The target was a radical SAM protein from Bacillales.

Target sequence: MADYRFVWNERLHIHLPELEREWELYSREVQARIIEEWELIRGRIPDLIMQLEQSINGKQAELNNEENFERSCLLNAQIAEYASRINDLHIWYRLNQELESRRHS

Starting antibody Fv, numbered sequentially along each chain: VH: DVQLQESGPGLVKPSQSLSLTCSVTGYSISSGGEWSWIRQFPGNKLEWMGYIYSDGLTSFNPSLKSRFSITRDTSKNQFFLKLNSVTTEDTATYYCTRVESYINAMAFWGQGTSVTVSS VL: DIQLTQTTSSLSASLGDRVTISCRASQDVKKRLNWYQQKPDGTVKLLIYYASKLHSGVPSRFTASGSGRDYSLAISNLEQEDIATYFCQQGLKSPYTFGGGTKLEIK

Computed backbone of the complex, before any changes:
Amino acid sequence: MADYRFVWNERLHIHLPELEREWELYSREVQARIIEEWELIRGRIPDLIMQLEQSINGKQAELNNEENFERSCLLNAQIAEYASRINDLHIWYRLNQELESRRHS
Amino acid sequence: DVQLQESGPGLVKPSQSLSLTCSVTGYSISSGGEWSWIRQFPGNKLEWMGYIYSDGLTSFNPSLKSRFSITRDTSKNQFFLKLNSVTTEDTATYYCTRVESYINAMAFWGQGTSVTVSS
Amino acid sequence: DIQLTQTTSSLSASLGDRVTISCRASQDVKKRLNWYQQKPDGTVKLLIYYASKLHSGVPSRFTASGSGRDYSLAISNLEQEDIATYFCQQGLKSPYTFGGGTKLEIK
Repeated sequence: MADYRFVWNERLHIHLPELEREWELYSREVQARIIEEWELIRGRIPDLIMQLEQSINGKQAELNNEENFERSCLLNAQIAEYASRINDLHIWYRLNQELESRRHS
Repeated sequence: DVQLQESGPGLVKPSQSLSLTCSVTGYSISSGGEWSWIRQFPGNKLEWMGYIYSDGLTSFNPSLKSRFSITRDTSKNQFFLKLNSVTTEDTATYYCTRVESYINAMAFWGQGTSVTVSS
Repeated sequence: DIQLTQTTSSLSASLGDRVTISCRASQDVKKRLNWYQQKPDGTVKLLIYYASKLHSGVPSRFTASGSGRDYSLAISNLEQEDIATYFCQQGLKSPYTFGGGTKLEIK
């Protein structure tokens, strides 16, 4: 328990695992517990991605009608940031497959 | 302990805009979680309207299209609903909630405020 | 949109009874199914999240189970304070939708 935790990531709006040991050093029972908890949490990732896509679409619509150059630059930067978050969420979503393949049996 | 309280007009005329305030105590709306609006129609049907994250990012029910927005004032620890071009079909009790993102559930609810849309 | 059906709109039971409330989803919601209690005065509380997990402060006489499309909430040893309407809600996919509710009355 004390050797791992799930920590809130403000930027990605999700708890992410922090493992203090190499994965293989956890017992079979602890590995199963970590995977189960991550499965609960990561199930939220598809919806988080969808919400970011919705926000990007809204900002794109604003950008299409924006005449002020400085505001256009701000909207573009926000869109790029949200796209970066989507990419990071895809990467985290795949973590479960990696850990499950290395699990004690 | 988090408490939420809705406030605003109870009667709105068709084609006007509905504006409601959610006042939050016991937790900073900028400290985490999602803050949402739910409405309950006559006949008990509940509808999720949308939410705003602690950092200002928003997500809306597509059924509300461009009529609906959520904003916030972190200095007052409040967030707001605005619904444009209302009709009698927008008559409902409106709730504000805090979503606990770890569990993806509306963990805390306000008491609700009744809004009637009538000429 | 994912539709949730609570086929029983009203239940009547006696103090001390056990009742079960059902919720069926239009598609697999992968256990991302929550239960709420709405008291007659309109106050709403979260009871259960992720199909079976008890929210903090909720009495242990509330239990829940389910998977796929089929979920249920059970209330054991009914008390007067359990007079309420119970709603299921899916948290899998936006827009997050609710069941029609099941009103519990104690005779």

All structures and outcomes below were computational predictions, not laboratory measurements.

## Heavy-chain N104K

The first mutant replaced heavy-chain N104, in CDR-H3, with lysine. The starting design, the initial baseline, had no reliable pose from which to read contacts. After N104K, the predicted affinity for the target was lower. The mutant could not be placed reliably either, leaving the decline unexplained, and it was dropped.

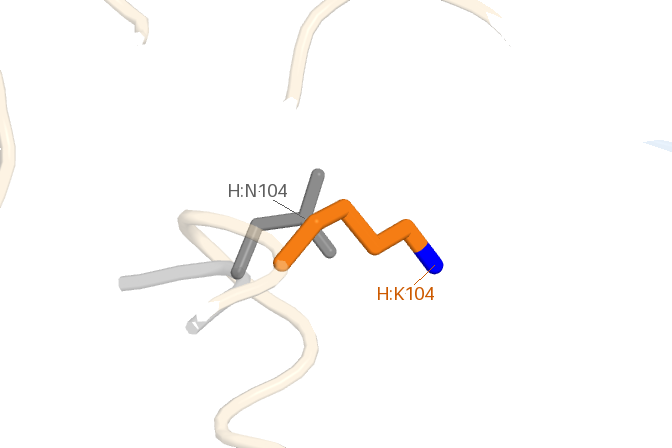
Heavy-chain N104K, with the old binder laid onto the new pose, the old side chain gray and the new one orange; target residues, blue elsewhere, were too distant to draw. Dashes in these pictures mark polar contacts in a single prediction; only those that persist from model to model count as bonds in the text.

## Heavy-chain E34R/Y102F

Heavy-chain E34R reversed a charge in CDR-H1, and Y102F removed a hydroxyl in CDR-H3; neither original residue had assignable contacts. Modelled target binding was diminished, and the baseline stood. The pose remained too uncertain to suggest a cause.

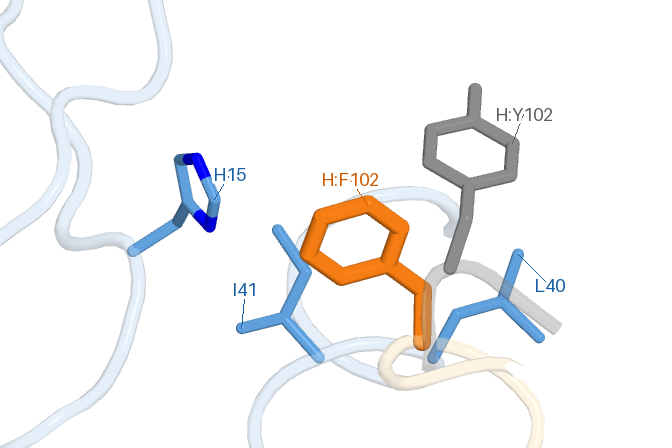
Heavy-chain Y102F, with the old binder laid onto the new pose, beside target H15, L40 and I41.

## Heavy-chain G33Q

Heavy-chain G33Q added a polar side chain at a CDR-H1 glycine whose contacts were unknown. The variant was expected to bind more weakly than the baseline and was discarded. Again, no dependable pose emerged to explain why.

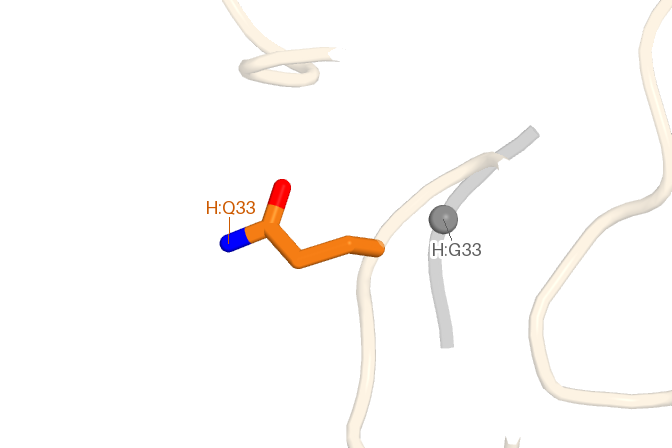
Heavy-chain G33Q, with no target residue near enough to draw.

## Heavy-chain Y102K

Heavy-chain Y102, still without defined partners, was changed to a flexible, positively charged lysine. After Y102K, the predicted affinity was much higher, and this mutant became the baseline. The complex now adopted a defined pose, with the lysine lying against target F6 and H15. Its slender hydrocarbon stem may have fitted beside these rings better than a rigid aromatic side chain.

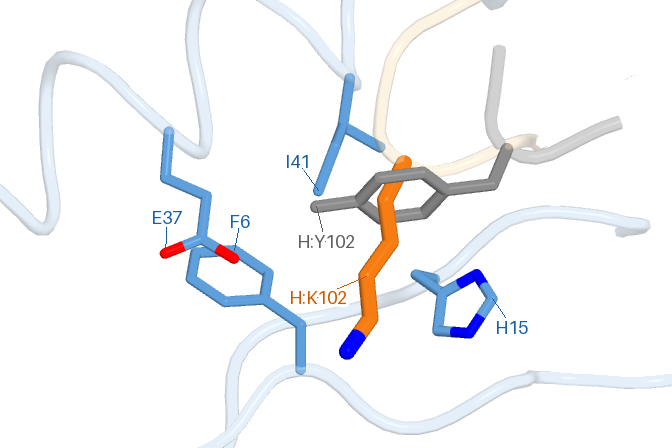
Heavy-chain Y102K with target F6, H15, E37 and I41.

## Heavy-chain S101L/light-chain R32Y

Heavy-chain S101 (CDR-H3) rested against target W8 and hydrogen-bonded to H15. Light-chain R32 (CDR-L1) held target E39 through a salt bridge and a backbone hydrogen bond, and contacted G43. With leucine and tyrosine in their respective places, computed binding was sharply diminished, and the pair was rejected. The pose became uncertain, possibly through crowding by leucine or loss of the charge pair.

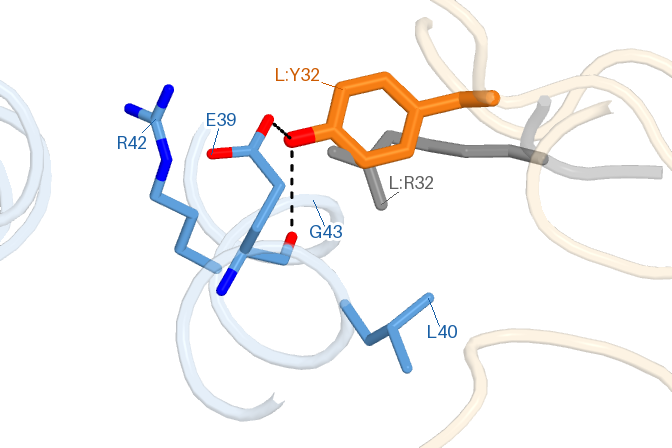
Light-chain R32Y with target E39, L40, R42 and G43.

## Heavy-chain Y53F

Heavy-chain Y53F removed the hydroxyl from a CDR-H2 tyrosine that packed against target H13 and L48 and hydrogen-bonded to R44. The variant was predicted to bind more strongly than the baseline and was carried forward. Phenylalanine kept the packing without the hydrogen bond, while light-chain K53 lost contact with target E36. The ring apparently mattered most, and the hydroxyl may not have repaid the cost of shedding water.

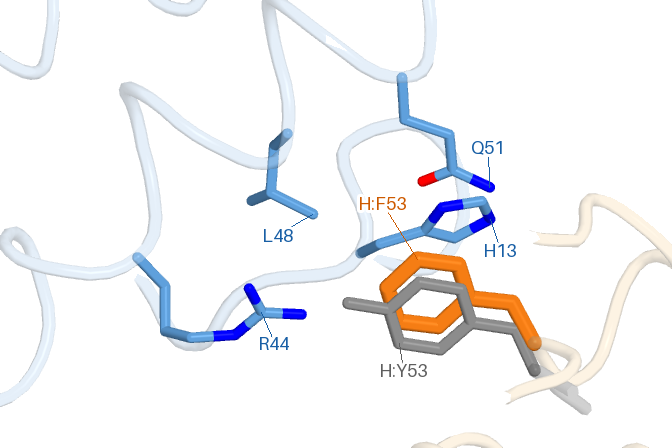
Heavy-chain Y53F with target H13, R44, L48 and Q51.

## Heavy-chain S30T

Heavy-chain S30 (CDR-H1) only grazed target E10. After S30T, the computed affinity was about the same, and serine was retained. Threonine made equally slight contact, suggesting that its extra methyl had little to engage. Heavy-chain K102 lost its packing with target F6 at no evident cost.

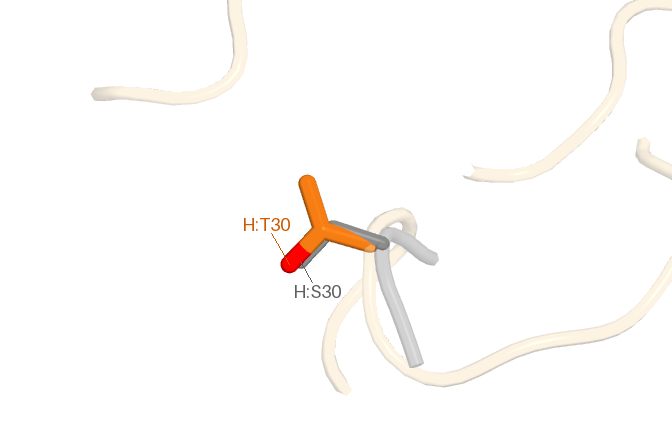
Heavy-chain S30T, with no target residue close enough to show.

## Heavy-chain Y51S

Heavy-chain Y51S removed a CDR-H2 ring that lightly touched target R44 and Q51. Predicted binding was diminished, so tyrosine stayed. Serine made no stable contact, and heavy-chain S54, T58 and K102 lost interactions with target E10, Q51 and F6, respectively. The ring may therefore have supported neighbouring residues despite its marginal direct contact.

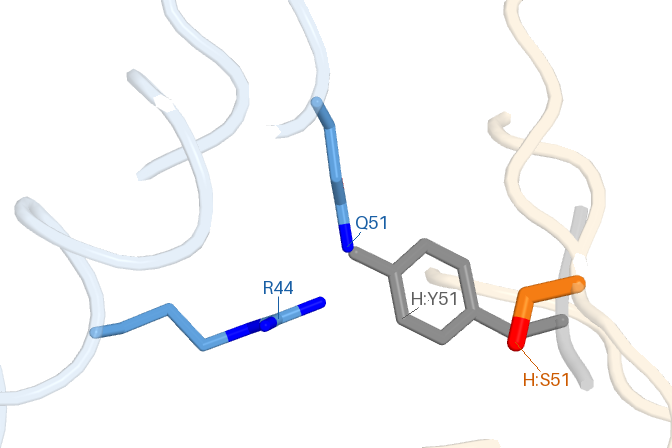
Heavy-chain Y51S with target R44 and Q51.

## Heavy-chain S101E/light-chain Y50F

Glutamate replaced heavy-chain S101, the partner of target W8 and H15, and phenylalanine replaced light-chain Y50 (CDR-L2), which lay against target L40. The variant was expected to bind far more weakly than the baseline and was dropped.

Packing against target W8 and L40 survived, but the H15 hydrogen bond did not. Heavy-chain K102 traded target F6 for a salt bridge with E37, heavy-chain L57 left target H13, and light-chain R32 lost its salt bridge to target E39. The larger, charged glutamate seemed the likelier cause, although it was not tested alone.

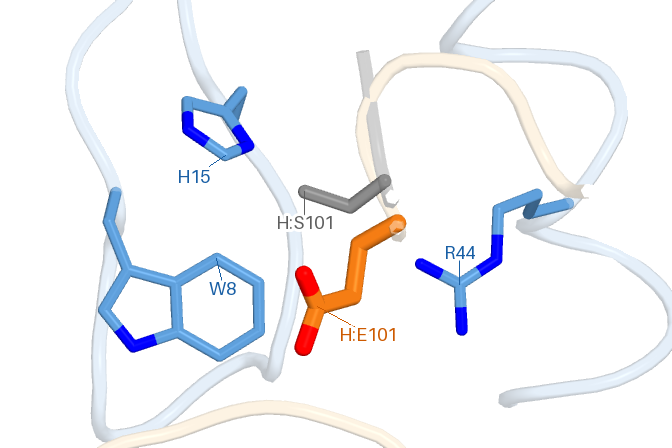
Heavy-chain S101E with target W8, H15 and R44.

## Light-chain Y96D

Light-chain Y96 (CDR-L3) hydrogen-bonded to target R44 and D47 and packed against the latter. After Y96D, the predicted affinity was much lower, and the baseline was kept. Aspartate found no lasting partner, and the backbone bond from heavy-chain T58 to target Q51 disappeared. Losing the ring and placing a negative charge near target D47 probably both contributed.

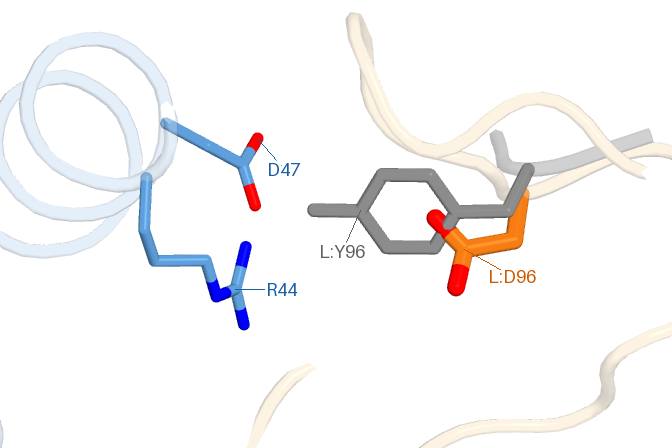
Light-chain Y96D with target R44 and D47.

## Heavy-chain S59N/light-chain K30R

Heavy-chain S59 (CDR-H2) brushed target Q51, whereas light-chain K30 (CDR-L1) had no consistent contact. In the S59N/K30R mutant, modelled binding was enhanced, and both substitutions entered the baseline. The asparagine lightly touched target Q51 and Q54, and the arginine just reached target Y93. Longer reach may have helped, but such faint contacts did not clearly explain the gain.

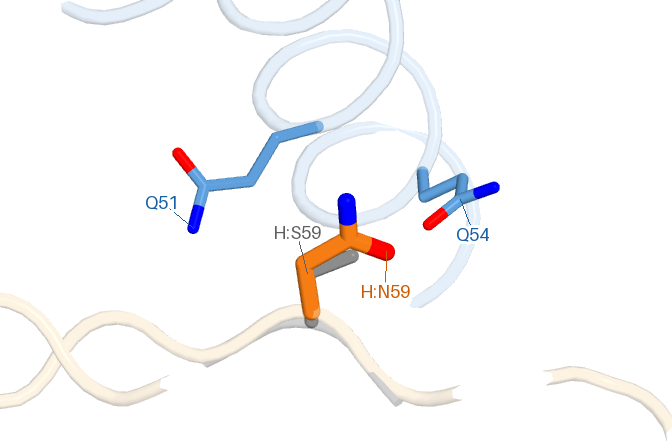
Heavy-chain S59N with target Q51 and Q54.

## Light-chain Y96F

Light-chain Y96F removed the hydroxyl from the tyrosine bonded to target R44 and D47. The variant was predicted to bind on par with the baseline and was not adopted. Phenylalanine packed against both residues, and heavy-chain Y51 gained a hydrogen bond to target D47. Together with Y96D, this suggested that the ring was important and the hydroxyl replaceable.

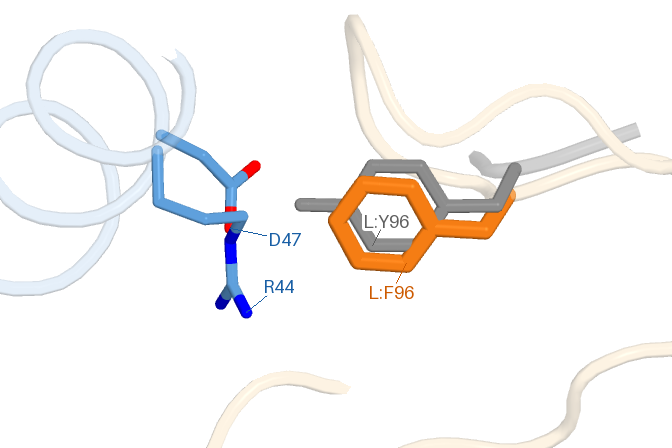
Light-chain Y96F with target R44 and D47.

## Heavy-chain S31G/light-chain K93Y

Heavy-chain S31 (CDR-H1) and light-chain K93 (CDR-L3) made glancing contacts with target W8 and D47, respectively. After S31G/K93Y, the computed affinity was lower, and neither substitution was kept.

Glycine had no steady partner, while tyrosine lay against target P46 and M50. Heavy-chain N59 replaced T58 in bonding to target Q51, heavy-chain N104 bonded to the target I41 backbone, and heavy-chain D55 approached target E10. Repulsion between those two acids, or loss of lysine's charge near target D47, may have outweighed the added packing.

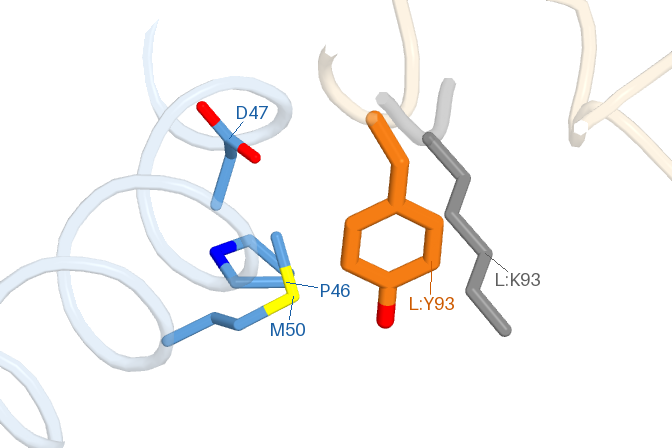
Light-chain K93Y with target P46, D47 and M50.

## Light-chain S94R

Light-chain S94 (CDR-L3), whose backbone hydrogen-bonded to target D47, was changed to arginine. Predicted binding was greatly diminished, and serine remained. Arginine packed and formed a salt bridge with target D47, but also approached the positive R44. Light-chain Y96 lost its bond to target R44, and heavy-chain N104 and light-chain K53 lost interactions with target L40. Repulsion and bulk probably cost more than the salt bridge supplied.

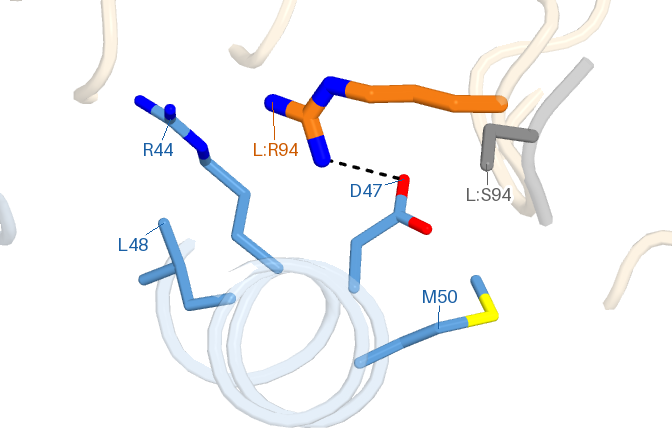
Light-chain S94R with target R44, D47, L48 and M50.

## Heavy-chain F53Y

Heavy-chain F53Y restored the hydroxyl to a ring that now contacted target H13, L48 and Q51. The variant was expected to bind more weakly than the baseline, so phenylalanine stayed. Tyrosine regained the hydrogen bond to target R44 but lost the Q51 packing, and light-chain K53 left target L40. This agreed with Y53F in suggesting a site better suited to a nonpolar ring.

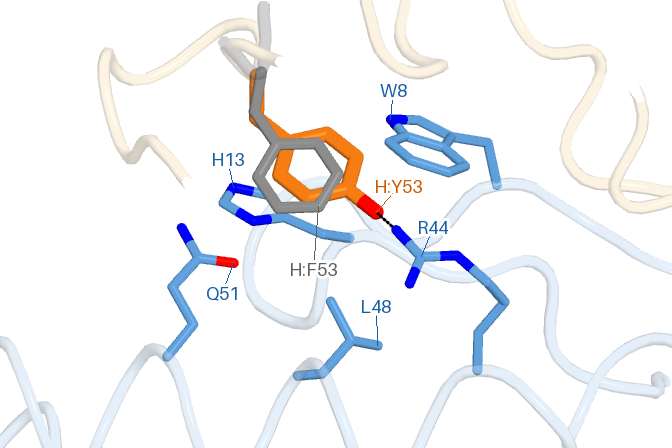
Heavy-chain F53Y with target W8, H13, R44, L48 and Q51.

## Heavy-chain S101F/light-chain S94Y

Aromatic residues replaced heavy-chain S101, which contacted target W8 and H15, and light-chain S94, which bonded to target D47. After S101F/S94Y, the modelled affinity was far lower, and the mutant was discarded. No reliable pose remained. Crowding at either site would fit the earlier mutants, but the two effects could not be separated.

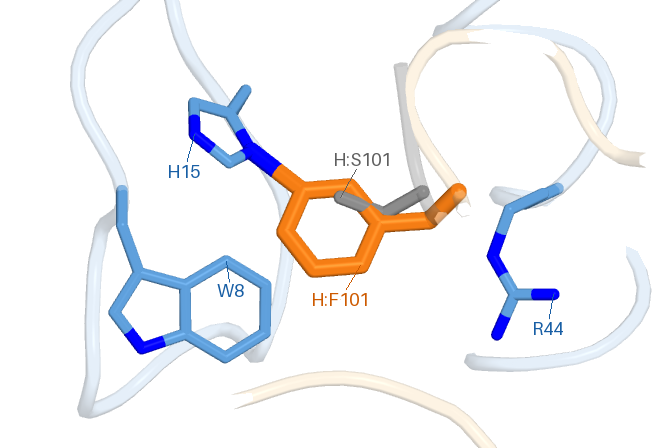
Heavy-chain S101F with target W8, H15 and R44.

## Heavy-chain E34A/N104Y

Heavy-chain E34 formed a salt bridge with target R44, while heavy-chain N104 packed against target L40 and R44 and bonded to the L40 backbone. In the E34A/N104Y mutant, predicted binding was severely diminished, and the baseline stood. Both polar interactions vanished, although tyrosine packed against target I41 and R44. Light-chain K53 and S94 also lost their contacts with target L40 and D47, respectively. The new packing apparently could not offset the combined losses.

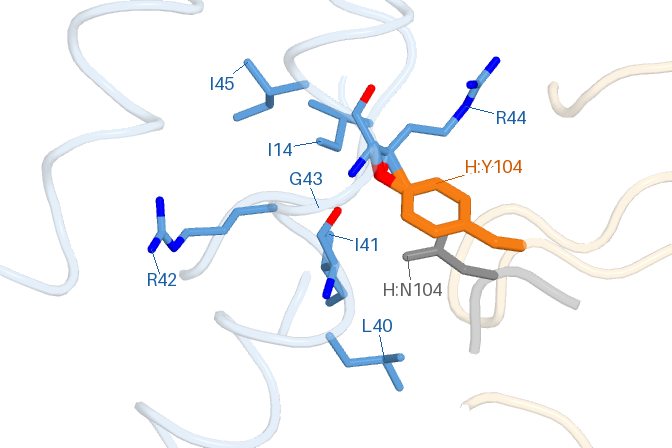
Heavy-chain N104Y with nearby target residues, including L40, I41 and R44.

## Heavy-chain T58S/S101G

Both substitutions shortened heavy-chain residues: T58 (CDR-H2), whose backbone bonded to target Q51, and S101, which engaged target W8 and H15. The variant was predicted to bind more strongly than the baseline and was adopted. Serine preserved the backbone bond, while glycine only skimmed target H15 and I41. Contacts did not explain the gain; glycine may have relaxed CDR-H3, but neither substitution was tested alone.

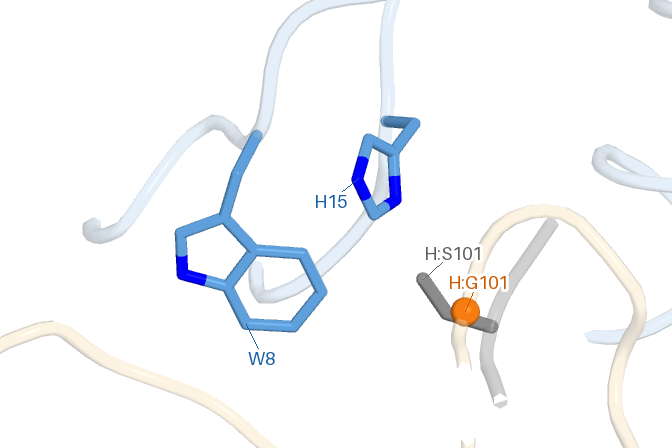
Heavy-chain S101G with target W8 and H15.

## Final design and target preferences

The best design combined heavy-chain Y53F/T58S/S59N/S101G/Y102K with light-chain K30R. It had a confidently modelled interface and was predicted to bind far more strongly than the starting Fv.

Final sequence: VH: DVQLQESGPGLVKPSQSLSLTCSVTGYSISSGGEWSWIRQFPGNKLEWMGYIFSDGLSNFNPSLKSRFSITRDTSKNQFFLKLNSVTTEDTATYYCTRVEGKINAMAFWGQGTSVTVSS VL: DIQLTQTTSSLSASLGDRVTISCRASQDVRKRLNWYQQKPDGTVKLLIYYASKLHSGVPSRFTASGSGRDYSLAISNLEQEDIATYFCQQGLKSPYTFGGGTKLEIK

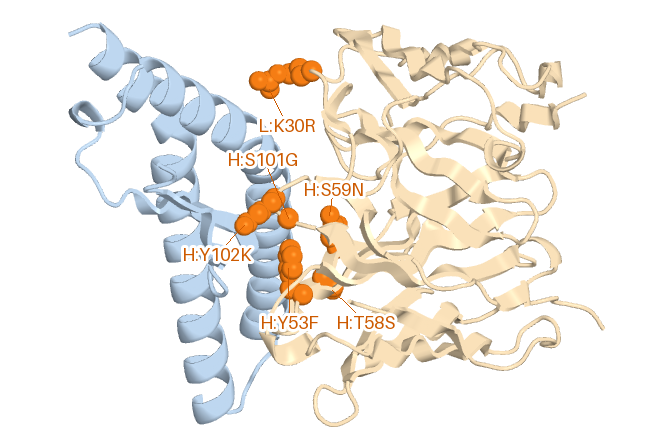
The final complex, with the target pale blue, the binder pale orange and side chains that differ from the start as orange spheres.

The predictions most clearly favoured lysine at heavy-chain 102, against target F6 and H15, phenylalanine at heavy-chain 53, against target H13 and L48, and aromatic rings at heavy-chain 51 and light-chain 96. Paired substitutions suggested, less firmly, a very small residue at heavy-chain 101 and retention of three polar links: heavy-chain E34 to target R44, heavy-chain N104 to the target L40 backbone, and light-chain R32 to target E39. In the final model, light-chain Y49 and Y50 also covered target L40, while light-chain R30 and K53 and heavy-chain D55 formed salt bridges with target E39, E36 and R85, respectively.

The predictions disfavoured designs with larger side chains at heavy-chain 101 or light-chain 94, a hydroxyl on the ring at heavy-chain 53, or new charges near like-charged target R44 or D47.